Reading a nanobody interface on a MoaD/ThiS family protein

What does a binder have to offer this target? The target is a MoaD/ThiS family protein from Cetobacterium, and the stretch used here may be one domain of it. Proteins of this family are typically small sulfur carriers with a ubiquitin-like fold. The binder is a nanobody, a single antibody domain that makes contact through three loops, CDR1 to CDR3, and here through part of its framework too. The structures and the binding effects described below are all computed; none has been measured.

Target sequence: LQSSWMGKCLPYKRNSTKTRIRRFMLEIRFFATLRNNRGNIVKIPFYQDITGVQLLKIFNISQDQVSIFLVNGFHRSLDTKLCNDDVISIFPPVGGG
Starting nanobody sequence: QVQLVESGGGLVQAGGSLRLSCAASGFTDRILFMHWYRQAPGKEREWVAAIIVVFDETHYADSVKGRFTISRDNAKNTVYLQMNSLKPEDTAVYYCNVYAQDSSGKLYEYWGQGTQVTVSS

The predicted pose of the binder on its target:
Amino acid sequence: LQSSWMGKCLPYKRNSTKTRIRRFMLEIRFFATLRNNRGNIVKIPFYQDITGVQLLKIFNISQDQVSIFLVNGFHRSLDTKLCNDDVISIFPPVGGG
Amino acid sequence: QVQLVESGGGLVQAGGSLRLSCAASGFTDRILFMHWYRQAPGKEREWVAAIIVVFDETHYADSVKGRFTISRDNAKNTVYLQMNSLKPEDTAVYYCNVYAQDSSGKLYEYWGQGTQVTVSS
């Protein structure tokens, strides 16, 4: 079964620029009221096995404040393990406020 | 003014130990991540270890797992790297790195100037 292997992360292949810092990153985009006191877009380090649940705790967002969690434009569960260079979009419930 | 100042580097024989310190001052913002990086001559600066502050959770590069320990002292706002079983390939300038978030939610990255570690065979 295709889903049994360790996720589908592509390996990092950056080696064309001298003096570059070798590190793995995530981009997080906050929408609507989630932007308050967080900004619209942040980039943070990627850590092995990091999930959406952990990201929410890092940014002090409770799970009930999130209705849509996108990874690279696709809906994923908050328990999904993320990959290097993933772009995460987090949306709150509509009409909740 | 935000400053990160590393210390504790030096010359050590292979198999030895060193403890690096990073004194962080001037932070009024929420610190999210604390890191150590290193850079050997002619190589890219590479990540070594991290603390995710909200979880007090540590992460390590595979090359240092079991030999290095990152820790911090909140009272002194200081980050440490205990380096044991040192190898010549650990020779590098070691840098402290901090991500902090201000009251408007903007994220800032800060670097120290580095401390040299030299491991002789």

Residues are numbered in order along each chain as shown, so the nanobody numbers follow no antibody scheme.

What does the site look like? One part is greasy: the target's Val42, Ile44 and Pro45 on a strand, Tyr47 in a loop, and Ile58 and Phe59 on a helix. Around it lie charged and polar groups: Arg20, Arg22 and Arg23 in a loop, Lys57 and Gln54 on the helix, and Asn37 in another loop. In the starting model, the nanobody's Phe33, Ile52 and Phe55 cover greasy surface, while its Glu46 and Glu109 form salt bridges with Arg22 and Arg23. This is the first working design.

Begin at the rim. Ser104, in CDR3, only grazes the target's Asn37, Arg38 and Gly39. Does a greasy side chain do more there? The candidate carries the edit Ser104→Leu.
Prediction: it ranks about level with the working design, which stays as it is. Leu104 does no more than brush Asn37. With so little contact before or after, a small effect is unsurprising.

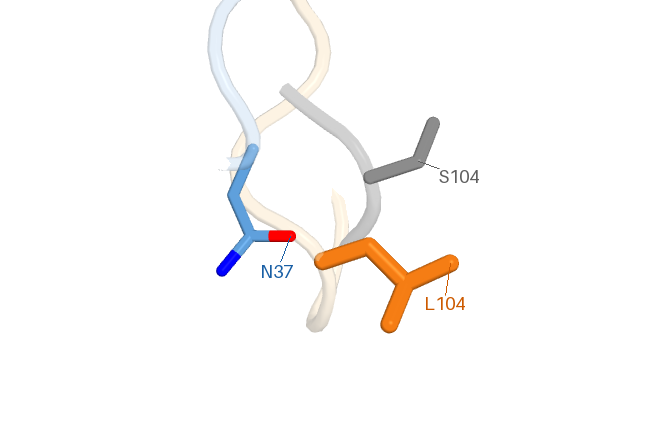
Close-up of the Ser104→Leu edit beside the target's Asn37, with the old side chain gray, the new one orange and the target's residue blue. In every panel, a dashed line is a polar contact in that particular model; the description keeps to bonds found in a majority of the models.

Now move to CDR2, where Phe55 lies against the target's Gln54, Lys57 and Ile58. Could a negative charge exploit the nearby lysine? The edit is Phe55→Asp.
Prediction: the candidate ranks far worse, and the working design is kept. The model finds no reliable placement for it, so there are no new contacts to read. A likely reason is that aspartate gives up the greasy contact with Ile58, and being near Lys57 does not make up for it.

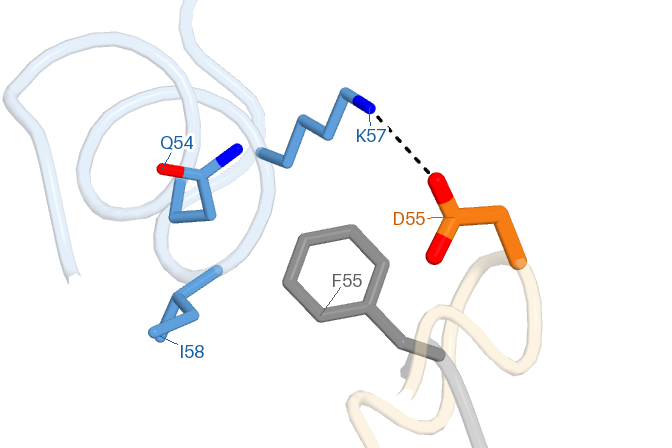
Close-up of the Phe55→Asp edit with the target's Gln54, Lys57 and Ile58.

What about a charge in the greasy part of the site? Phe33, in CDR1, touches the target's Ile44, Pro45, Tyr47 and Ile58. The edit is Phe33→Glu.
Prediction: this is strongly disfavored by the calculation, and the working design does not change. Again no dependable pose emerges. The probable cause is a charged group placed where the surroundings are mostly nonpolar.

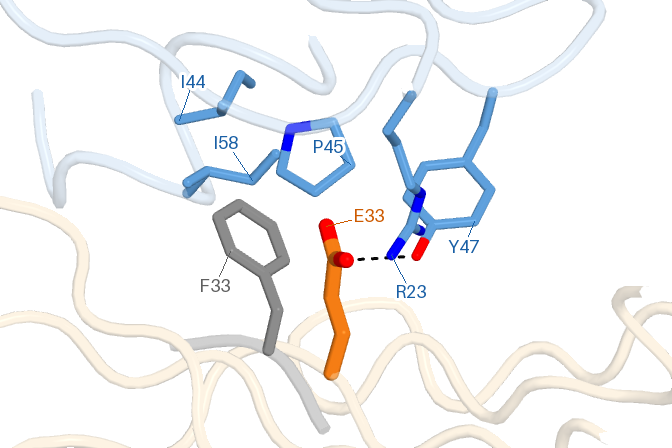
Close-up of the Phe33→Glu edit with the target's Arg23, Ile44, Pro45, Tyr47 and Ile58.

If greasy is good here, is bigger better? Ile52, in CDR2, sits against the target's Tyr47 and Ile58. The edit Ile52→Phe keeps the position nonpolar but adds an aromatic ring.
Prediction: computed binding goes down sharply, so the candidate is dropped. The modelled complex is not trustworthy enough to give contacts. One inference is that the larger ring does not fit the space that isoleucine fills.

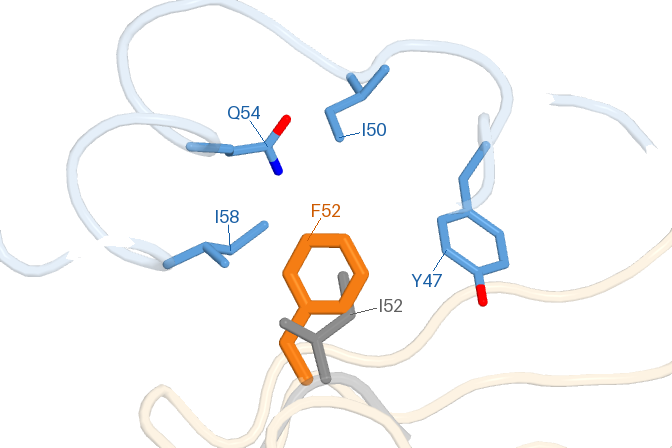
Close-up of the Ile52→Phe edit with the target's Tyr47, Ile50, Gln54 and Ile58.

Can two side chains in CDR3 be reshaped without altering their character? Leu107 touches the target's Val42, and Glu109 forms a salt bridge with Arg23. The candidate combines Leu107→Ile with Glu109→Asp.
Prediction: it ranks better and becomes the working design. Ile107 keeps Val42 and adds Phe59, while Asp109 keeps the salt bridge with Arg23. Elsewhere, the nanobody's Glu44 loses its contact with Arg22. The added greasy contact may help, but the edits came together, so neither can be given the credit.

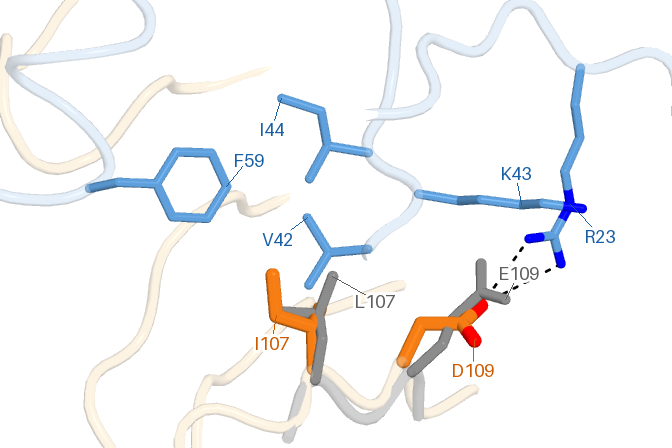
Close-up of the Leu107→Ile and Glu109→Asp edits with the target's Arg23, Val42, Lys43, Ile44 and Phe59.

Must every greasy contact be as large as possible? Val54, in CDR2, rests on the target's Ile58. The edit Val54→Ala trims it.
Prediction: the smaller residue is favored by the calculation, and this candidate is carried forward. Ala54 makes only light contact with Lys57 and Ile58, but the nanobody's Gln101 now reaches Phe59. Perhaps the smaller side chain relieves crowding; the contact at position 54 itself does not explain the gain.

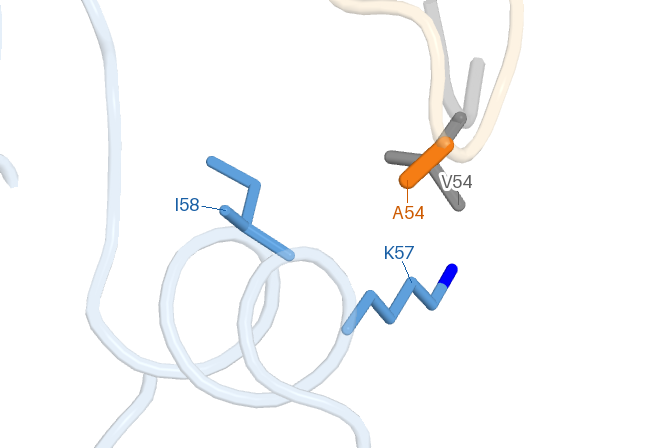
Close-up of the Val54→Ala edit with the target's Lys57 and Ile58.

Does a hydrogen bond at the edge need a charged partner? Glu57, in CDR2, hydrogen-bonds to the target's Gln54. The edit Glu57→Gln removes the charge but keeps a polar side chain of similar size.
Prediction: no clear change is expected in affinity, and the working design stands. Gln57 still hydrogen-bonds to Gln54, which suggests that the charge matters little here.

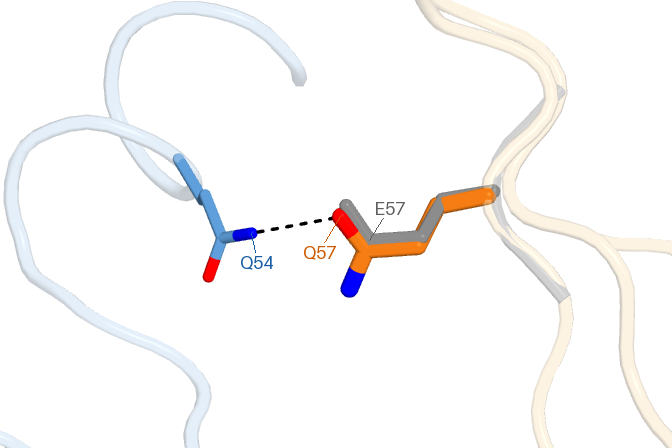
Close-up of the Glu57→Gln edit with the target's Gln54.

What if one edit falls at the aromatic Tyr47 and another at the rim? His59, in CDR2, lies against the target's Tyr47, and Ser103, in CDR3, just reaches Asn37. The candidate carries His59→Asn and Ser103→Glu.
Prediction: it ranks worse, leaving the working design in place. Yet Asn59 still touches Tyr47, Glu103 still skims Asn37, and the model even gains contacts from Glu44 to Arg20 and from Ala54 to Ile58. The contacts do not explain the drop, and the pair cannot be separated.

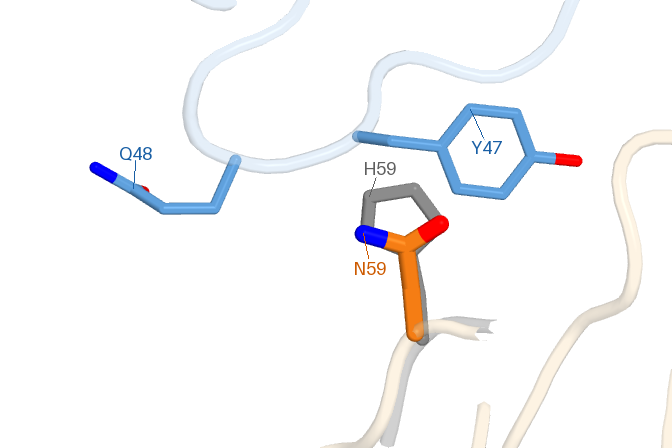
Close-up of the His59→Asn edit with the target's Tyr47 and Gln48.

Return to Phe55, still against the target's Gln54, Lys57 and Ile58. Aspartate has been tried there; what of a side chain that stays greasy but loses the ring? The edit is Phe55→Leu.
Prediction: computed binding goes up, and the leucine version is the new working design. Leu55 touches the same three residues, and Glu44 regains its contact with Arg22. Leucine keeps the nonpolar character this spot seems to need, and its smaller size may suit the site better.

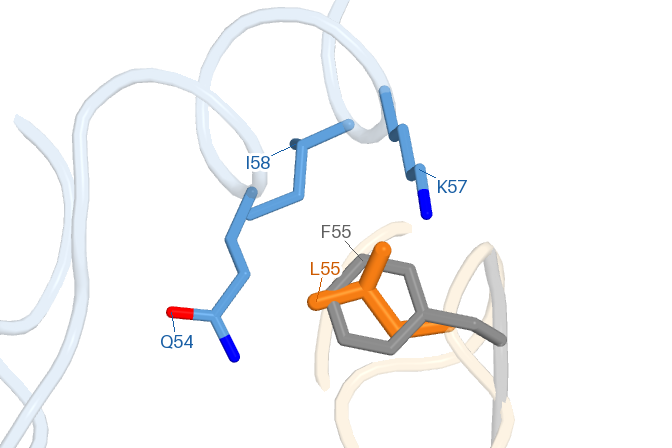
Close-up of the Phe55→Leu edit with the target's Gln54, Lys57 and Ile58.

Does the glutamine at position 57 behave the same way in this new setting? Glu57 again hydrogen-bonds to Gln54, while Met34, in CDR1, has no steady contact with the target. The candidate pairs Met34→Leu with Glu57→Gln.
Prediction: it ranks about the same, so nothing is carried forward. Leu34 still has no steady contact, and Gln57 now only skims Gln54. The model also loses Glu44's contact with Arg22, and both Tyr99's hydrogen bond and Asp109's salt bridge to Arg23. Those losses would suggest weaker predicted binding, so the contacts do not account for the level result.

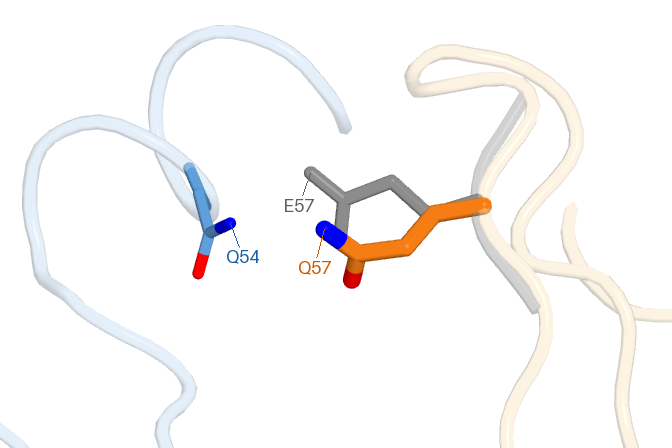
Close-up of the Glu57→Gln edit with the target's Gln54.

A negative charge has been tried at position 33. Would a positive one fare differently? Phe33 still touches the target's Ile44, Pro45, Tyr47 and Ile58, and the edit is Phe33→Lys.
Prediction: the lysine is expected to reduce affinity severely, and the working design is unchanged. No reliable pose appears. Glutamate met the same result, which points to charge of either sign as the likely problem.

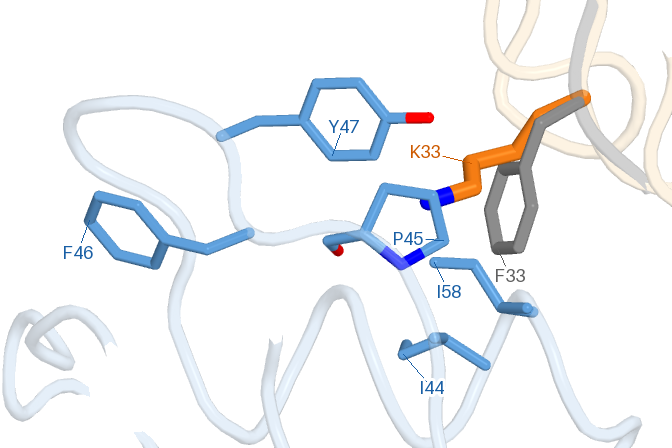
The Phe33→Lys variant laid onto the earlier design's pose, with the target's Ile44, Pro45, Phe46, Tyr47 and Ile58.

Suppose the ring stays and gains only a hydroxyl. With the same four neighbors around Phe33, the edit is Phe33→Tyr.
Prediction: the candidate ranks worse, and phenylalanine stays. Tyr33 keeps Ile44, Pro45 and Tyr47 and gains a hydrogen bond to the backbone of Pro45, but it loses Ile58. The nanobody's Trp47 now meets the target's Tyr47, while His35 loses its packing there and Glu44 loses Arg22. The new hydrogen bond probably does not repay the cost of a polar group in this greasy spot.

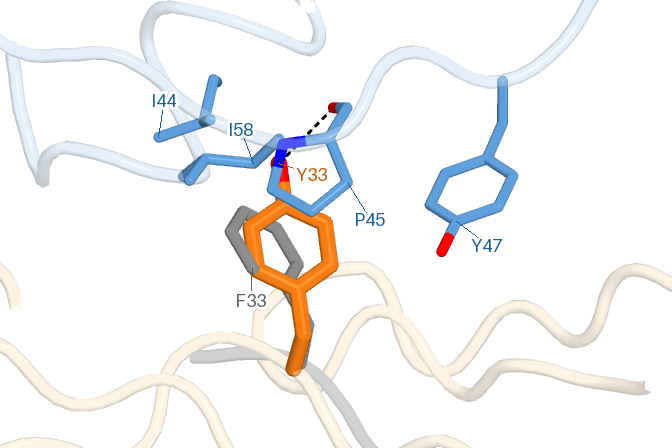
Close-up of the Phe33→Tyr edit with the target's Ile44, Pro45, Tyr47 and Ile58.

Is leucine at position 55 still preferred if the ring is put back? Leu55 touches Gln54, Lys57 and Ile58. The candidate has Leu55→Phe together with Met34→Leu, at a position with no steady target contact.
Prediction: this pair is disfavored by the calculation, and Leu55 remains. Phe55 meets the same three residues, and Ala54 gains contact with Ile58, so contacts alone do not explain the loss. It agrees with the earlier gain from leucine, though Met34→Leu may contribute.

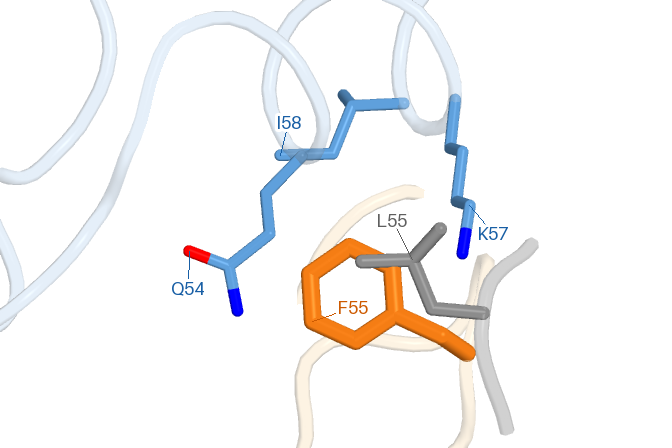
Close-up of the Leu55→Phe edit with the target's Gln54, Lys57 and Ile58.

Could a larger aromatic side chain serve position 33 better? Phe33 lies among Ile44, Pro45, Tyr47 and Ile58, and the edit is Phe33→Trp.
Prediction: it ranks worse, so the working design is retained. Trp33 keeps all four contacts, and the nanobody's Trp47 adds one with Tyr47. The contact list offers no explanation; the extra bulk may simply fit less well.

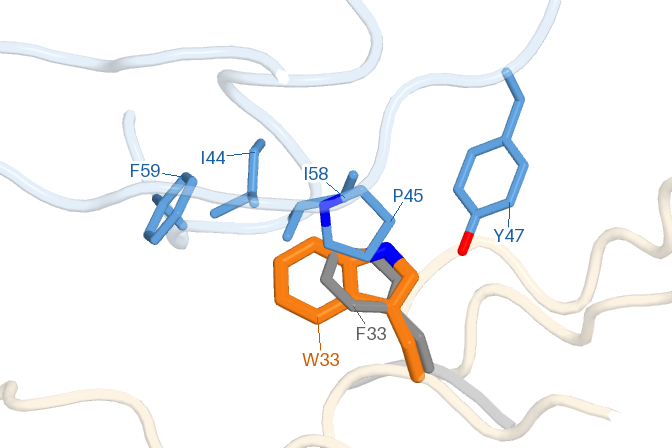
Close-up of the Phe33→Trp edit with the target's Ile44, Pro45, Tyr47, Ile58 and Phe59.

Leucine has been tried at position 104. Does a long, charged side chain find more to hold? Ser104 lightly touches Asn37, Arg38 and Gly39, and the edit is Ser104→Arg.
Prediction: the result is about level, and serine stays. Arg104 makes the same light contacts, while Glu44 loses Arg22. A positive charge has little to gain beside the target's own Arg38.

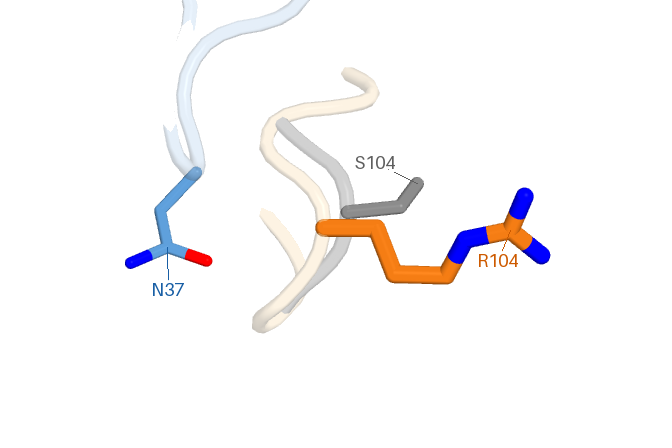
Close-up of the Ser104→Arg edit with the target's Asn37.

What does Tyr99 contribute from CDR3? It hydrogen-bonds to the target's Arg23 and lies against Pro45. The edit Tyr99→Asn keeps a polar group but removes the ring.
Prediction: computed binding falls steeply, and the tyrosine is kept. Asn99 only just reaches Pro45, the hydrogen bond to Arg23 is gone, and His35 loses its contact with Pro45. The smaller side chain probably cannot cover both neighbors as tyrosine does.

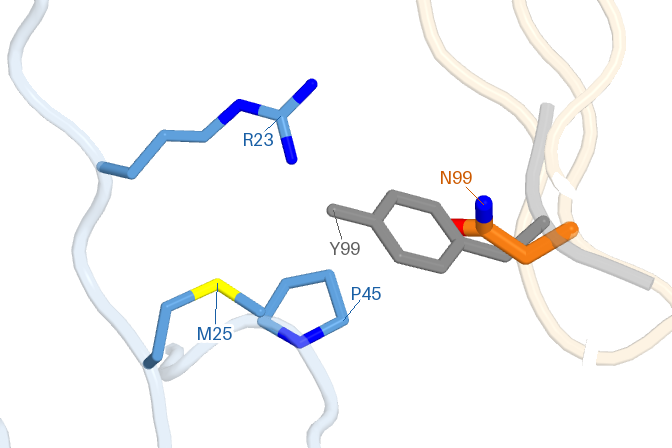
Close-up of the Tyr99→Asn edit with the target's Arg23, Met25 and Pro45.

Where does that leave the design? The overall best carries Leu107→Ile, Glu109→Asp, Val54→Ala and Phe55→Leu, and it is predicted to rank far better than the starting nanobody.

Final nanobody sequence: QVQLVESGGGLVQAGGSLRLSCAASGFTDRILFMHWYRQAPGKEREWVAAIIVALDETHYADSVKGRFTISRDNAKNTVYLQMNSLKPEDTAVYYCNVYAQDSSGKIYDYWGQGTQVTVSS

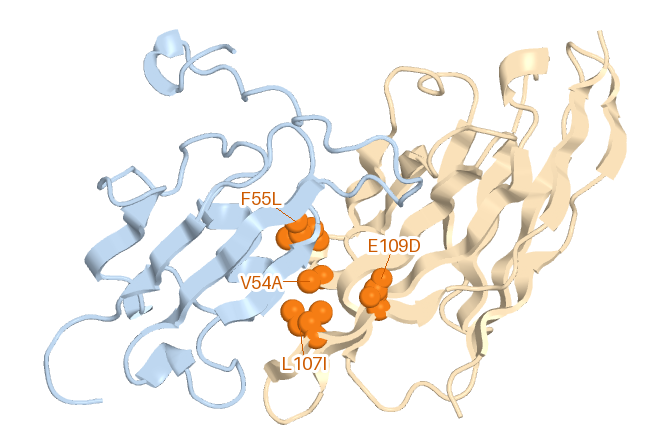
The whole final complex, with the target pale blue, the binder pale orange and the side chains that differ from the start shown as orange spheres.

So what does this target want from a binder? The predictions favor a greasy center with matched charges beside it. Position 33 calls for phenylalanine: glutamate and lysine rank far worse, and tyrosine and tryptophan also fall behind. Position 52 favors isoleucine over phenylalanine, against Tyr47 and Ile58. Position 55 needs a nonpolar side chain, with leucine ahead of phenylalanine and aspartate far behind, while position 54 does better with small alanine than with valine.

In CDR3, Tyr99 is worth keeping for Arg23 and Pro45. Isoleucine at 107 and aspartate at 109 are favored as a pair, with a greasy side chain facing Val42 and Phe59 and a negative one facing Arg23. In the final model, Glu44 also forms a salt bridge with Arg22. His59 is best left alone, though its edit was tested only alongside another.

Where is there freedom? Position 57 accepts glutamate or glutamine, and position 104 accepts serine, leucine or arginine, with little predicted effect. What the predictions advise against is charge in the greasy center, extra bulk at positions 33 and 52, and the loss of the tyrosine at 99.